# Exploring nanobody mutations against human NATD1

The target is the human protein NATD1. The binding site runs across its strands and nearby loops, from a charged patch around R27, D39 and R40, past V42, L44, H57 and E59, to a helix carrying W93.

Wait for no laboratory data here: both the complex structures and the binding outcomes are computed, not measured.

Target sequence: MAHSAAAVPLGALEQGCPIRVEHDRRRRQFTVRLNGCHDRAVLLYEYVGKRIVDLQHTEVPDAYRGRGIAKHLAKAALDFVVEEDLKAHLTCWYIQKYVKENPLPQYLERLQP

Starting nanobody: EVQLVESGGGLVQPGGSLTLSCAASGSTFGIRYMAWYRQAPGKKRELVAEINRGGSANYMDSVKGRFTISRDNAKNSVYLQMNSLRAEDTAVYYCAAIQRLPDGLYERHWGQGTLVTVSS

Predicted structure:
């Protein structure tokens, strides 16, 4: 088994994917592929009104915390809210923190109490 | 298909205690996070407590020290122990689970809710 594991090219599976946020509109999530595209960090949202989304859950695998991945997810989700002319509820505690730390006017005007 | 069924809601006096339970059934492979949300009439739904597979838990500020979330991974169940209940805790409480699917994407599941009323 060890020689089979060693046959996997370092650059193909064992290097992480670049930090690139993907947006799956059908399943209403933003993701970042990790661990050679084997794992994902995620931000989940739902529509709670015609033009209102609820940003609900952010999860980054423990081994990948501290690398700015959650910031990329939060930024992508808030940019989506702005770009699509939506309003947002922030149920996810991480995104609430992100907005407090990055209080851009275009984000703040979209938030619903 | 994942089904979440809450139980344990009811009427309780201020200062009282209540334990909510939620059992997941069906195709439960891949459930990673479980959580409790609540929604009072006319209010937005809010995250009360969450817990990962390893048992690490987080709470909203107003319930810290009063509420405890726990889970039993073998039973695919999550619990919310609510102590020192206050009138503002009155709400429908919803169980939620986050499942990682075989294609690596995530799906959220909701229960039907259980009513907690804190009243004299």
């Amino acid at each position: 088994m060890a020689h089979s594991a060693a046959a996997v090219p370092l650059g193909a599976l064992e290097q992480g994917c670049p930090i690139r946020v993907e947006h799956d509109r059908r399943r209403r999530q933003f993701t970042v592929r990790l661990n050679g595209c084997h794992d994902r960090a995620v931000l989940l949202y739902e529509y709670v009104g015609k033009r209102i989304v609820d940003l609900q859950h952010t999860e980054v695998p423990d081994a990948y915390r501290g690398r700015g991945i959650a910031k990329h997810l939060a930024k992508a989700a808030l940019d989506f809210v702005v770009e699509e002319d939506l309003k947002a509820h922030l149920t996810c505690w991480y995104i609430q923190k992100y907005v407090k730390e990055n209080p851009l006017p275009q984000y703040l005007e979209r938030l619903q109490p | 298909e994942v089904q979440l069924v809450e139980s344990g809601g009811g009427l309780v006096q201020p200062g009282g205690s209540l334990t909510l339970s939620c059992a997941a059934s069906g195709s439960t492979f891949g459930i990673r996070y479980m959580a409790w949300y609540r929604q009072a009439p006319g209010k937005k739904r809010e995250l009360v407590a969450e817990i990962n597979r390893g048992g690490s838990a987080n709470y909203m500020d107003s319930v810290k020290g009063r509420f405890t979330i726990s889970r039993d991974n073998a039973k695919n169940s999550v619990y919310l122990q609510m102590n020192s209940l206050r009138a503002e805790d009155t709400a429908v409480y919803y169980c939620a689970a986050i499942q990682r699917l075989p294609d690596g994407l995530y799906e959220r599941h909701w229960g039907q809710g259980t009513l907690v009323t804190v009243s004299s």

Residues are numbered sequentially along each chain, not by an antibody scheme. Each round mutates the best design so far, called the parent.

## Round 1: L105H

Is binding impaired by L105H? Yes, it is predicted to be impaired. In the parent, this CDR3 leucine rests against the target's R27, Q29 and R40. Histidine keeps both arginines but loses Q29, and the binder's nearby D103 loses its salt bridge to target R27. Leucine may fit the hydrocarbon stretches of these long side chains better than a polar ring does.

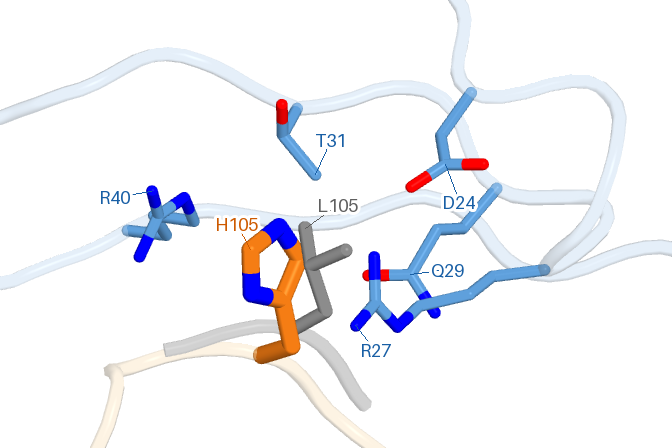
L105H, with the old side chain in gray, the new one in orange and target residues, including R27, Q29 and R40, in blue. The close-ups each come from a single predicted structure, whose polar contacts are dashed; the description keeps to bonds found in a majority of the models.

## Round 2: Y59Q

Does the Y59Q variant outperform the parent at binding? No, they are predicted to perform alike. Either residue at this CDR2 position only grazes the target's W93, which may explain the indifference. The parent stays.

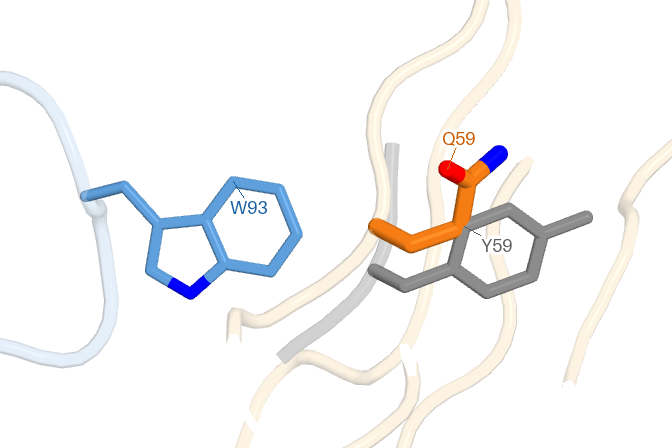
Y59Q beside the target's W93.

## Round 3: R32Y, Y33R and N58E

Do R32Y, Y33R and N58E weaken the interaction with the target? Yes, the modelled interaction weakens. In CDR1, the salt bridge to target E59 passes from position 32 to the new R33, which also lies near the target's like-charged R65. In CDR2, position 58 still touches target W93. Repulsion could contribute, but no single mutation can be blamed.

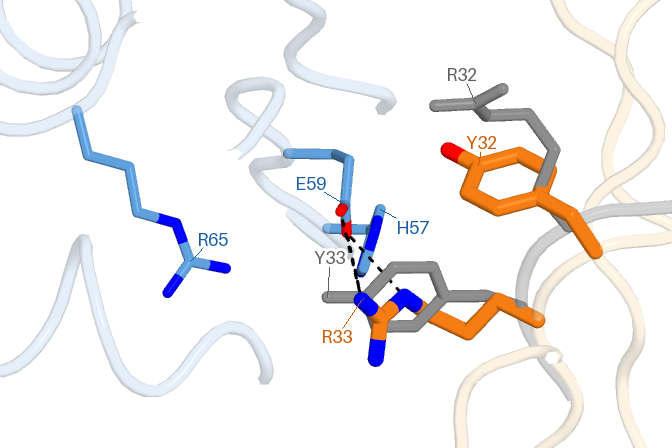
Y33R and R32Y with the target's H57, E59 and R65.

## Round 4: L105P

Would dropping L105P mean missing a better binder? No, drop it; predicted binding declines. Proline reaches only R27 of leucine's three target partners, and the binder's D103 loses its bonds to target R27 and R40. Proline's short, constrained ring may both cover less surface and reshape the loop.

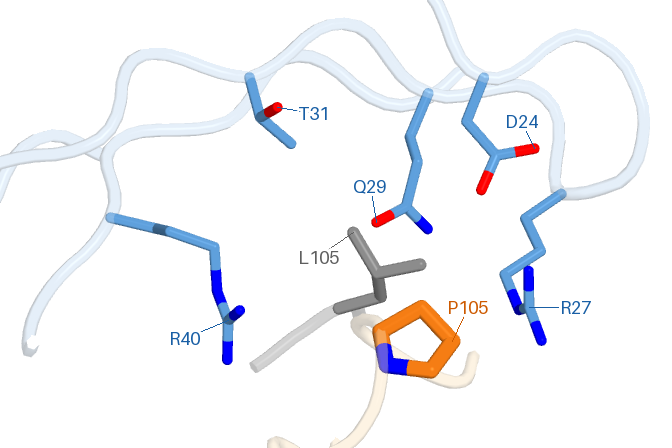
L105P with the target's R27, Q29 and R40.

## Round 5: Y33T

Would you expect Y33T to loosen the binder's hold? It actually tightens the predicted hold. The CDR1 tyrosine lies against the target's H57 and E59. Threonine keeps the H57 contact and hydrogen-bonds to E59, perhaps more than making up for the binder's R32 losing its salt bridge there. This variant becomes the parent.

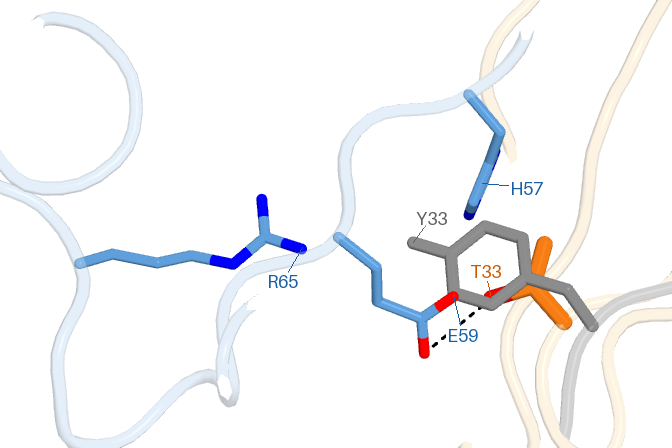
Y33T with the target's H57, E59 and R65.

## Round 6: D103W, L105K and Y106D

Is binding impaired by D103W, L105K and Y106D? Yes, the prediction is far worse. In the parent, these CDR3 residues pair with the target's R27, hydrogen-bond to its Q29 and R40, and cover its V42 and L44. The variant cannot be placed reliably on the target, so its contacts cannot explain the loss. Trading an acid and a leucine for tryptophan and lysine beside two arginines is plausibly part of it.

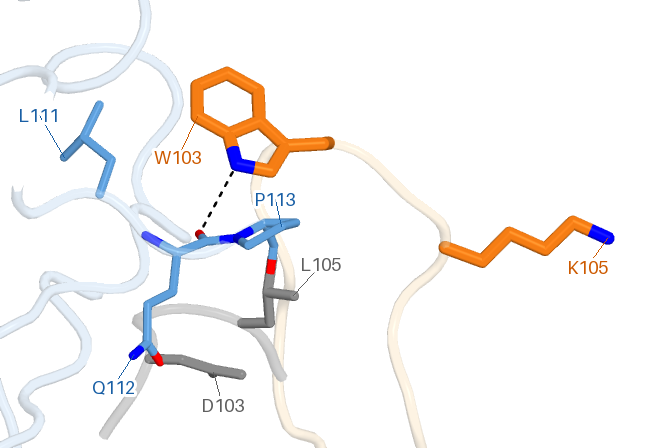
D103W and L105K, with the old binder overlaid on the new pose, near the target's L111, Q112 and P113.

## Round 7: R108F

Does R108F outperform the parent? No, their computed binding is similar. The CDR3 arginine leans on the target's Q56 and H57, while phenylalanine touches its L44 and H57. Exchanging one neighbour for another brings no clear gain, so the parent stays.

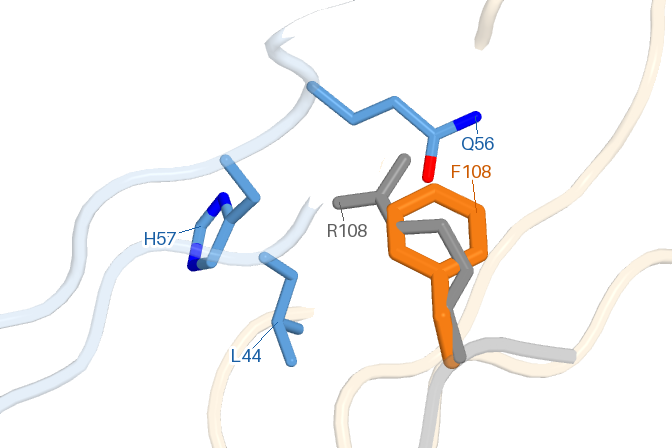
R108F with the target's L44, Q56 and H57.

## Round 8: T33Y, I98V and R108M

Do T33Y, I98V and R108M weaken the interaction? No, it is essentially unaffected in the model. Position 33 gives up its hydrogen bond to target E59, while the binder's R32 regains its salt bridge there. In CDR3, valine keeps isoleucine's contacts with target L44 and H57, and methionine retains only target Q56. None of these is carried forward.

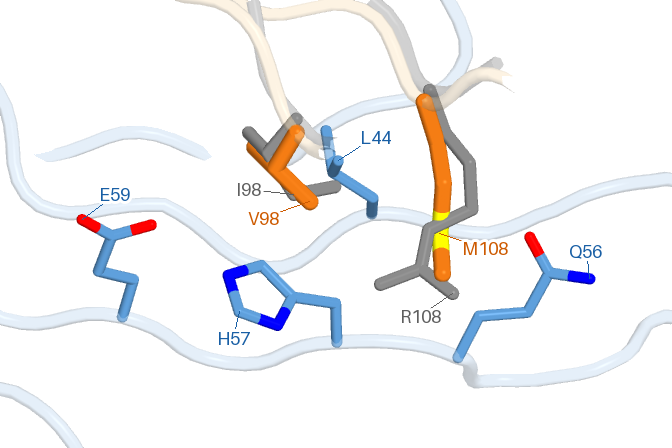
R108M and I98V with the target's L44, Q56, H57 and E59.

## Round 9: I98L

Would dropping I98L mean missing a better binder? Yes, keep it; it is predicted to bind slightly better. Isoleucine touches the target's L44 and H57, whereas leucine touches its H57 and E59. The two are equally large and both hydrophobic, so the small gain probably reflects shape. The parent now carries Y33T and I98L.

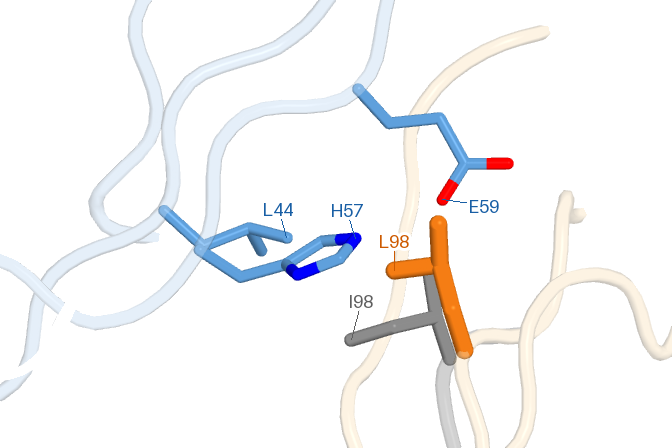
I98L with the target's L44, H57 and E59.

## Round 10: R108M

Would you expect R108M alone to loosen the hold? No, the predicted hold is about the same. Methionine keeps arginine's contact with target H57 and adds target L44. As with phenylalanine, the positive charge seems dispensable, but removing it earns little. The parent stays.

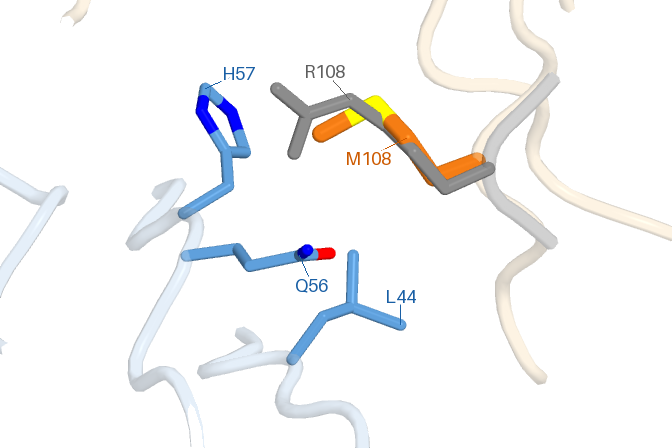
R108M with the target's L44, Q56 and H57.

## Round 11: R32N, L98V and R108M

Is binding impaired by R32N, L98V and R108M? No, it is predicted to be preserved. Position 32 trades a salt bridge with target D39 for a hydrogen bond to target E59. The smaller valine loses touch with that glutamate, while methionine spreads over the target's L44, Q56 and H57. Gains and losses may cancel, and the parent is retained.

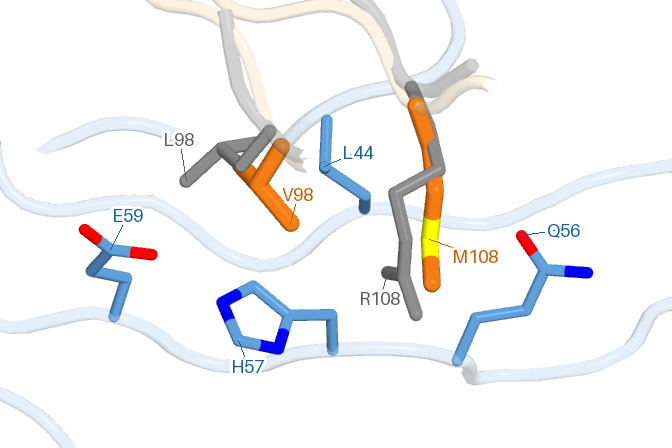
L98V and R108M with the target's L44, Q56, H57 and E59.

## Round 12: R32H, L101Q and G104D

Does the variant with R32H, L101Q and G104D outperform the parent? No, the two are expected to bind alike. Histidine gives up the salt bridge to target D39, and in CDR3, glutamine only brushes target R27, where leucine rested against it. Position 104 still hydrogen-bonds to target R40 through its backbone, which needs no particular side chain. The parent is unchanged.

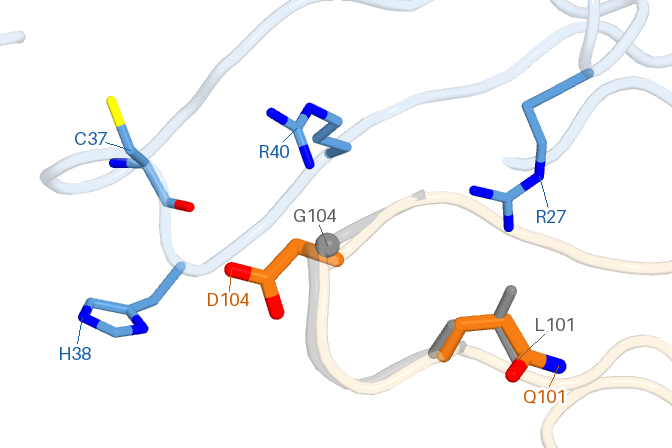
G104D and L101Q with the target's R27, C37, H38 and R40.

## Round 13: L105N

Does L105N weaken the interaction? Yes, it weakens in the prediction. Asparagine keeps target R27 but loses Q29 and R40, and the binder's Y106 slips off target L44. Like histidine and proline, it covers less of this patch than leucine, a likely reason all three fare worse.

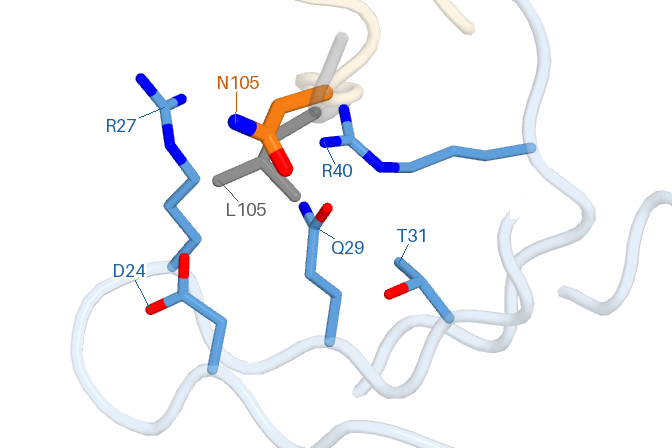
L105N with the target's R27, Q29 and R40.

## Round 14: T33Y, Y106R and R108M

Would dropping the combination of T33Y, Y106R and R108M mean missing a better binder? Yes, keep it; predicted binding improves slightly. Arginine at 106 preserves tyrosine's hydrogen bonds to the target's Q29 and R40, still covers its V42 and L44, and adds salt bridges to its D39 and E59. Position 33 loses its hydrogen bond to target E59, and both 33 and 108 stay against target H57.

R108M alone changes little, and T33Y undoes an earlier gain, so the new salt bridges are a plausible cause. Y106R is never tested alone, however. All three mutations are carried forward.

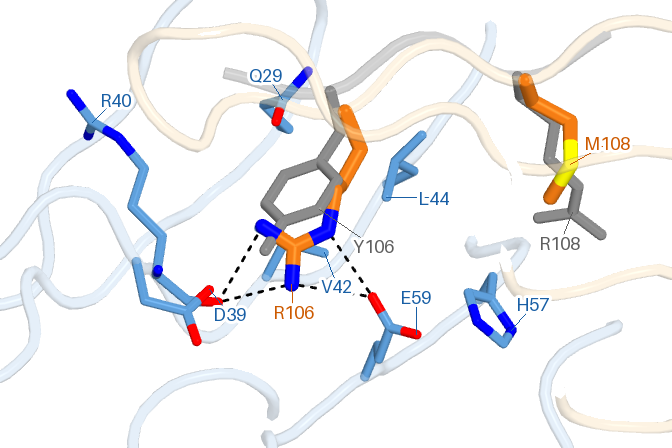
Y106R and R108M with the target's Q29, D39, R40, V42, L44, H57 and E59.

## The resulting design: I98L, Y106R and R108M

The round 14 variant is the best overall, with position 33 back at its original tyrosine. It is predicted to bind far better than the starting nanobody, and its interface is modelled with confidence.

Final sequence: EVQLVESGGGLVQPGGSLTLSCAASGSTFGIRYMAWYRQAPGKKRELVAEINRGGSANYMDSVKGRFTISRDNAKNSVYLQMNSLRAEDTAVYYCAALQRLPDGLREMHWGQGTLVTVSS

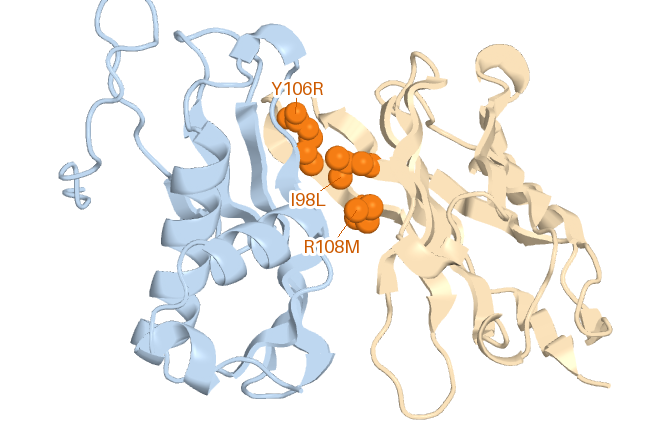
The whole complex, with the target in pale blue, the binder in pale orange and the side chains of I98L, Y106R and R108M as orange spheres.

## What NATD1 wants from a binder

The predictions favor a CDR3 that combines close packing with complementary charge. That means leucine at 105 against the target's R27, Q29 and R40, and, by a slight margin, leucine at 98. Arginine appears to suit 106, where it can cross the target's hydrophobic V42 and L44 and reach its acidic D39 and E59. The binder's R100 and E107 add salt bridges to target D39 and R27, respectively.

Outside CDR3, the binder's L47, E50, N58 and M60 surround target W93, while its Y37 and K44 meet the target around T91 and H89, though none is tested alone. Threonine helps at 33 when 106 is tyrosine, but is untried alongside R106. Position 108 accepts arginine, methionine or phenylalanine.

The predictions argue against histidine, proline or asparagine at 105, against combining R32Y, Y33R and N58E, and most strongly against combining D103W, L105K and Y106D.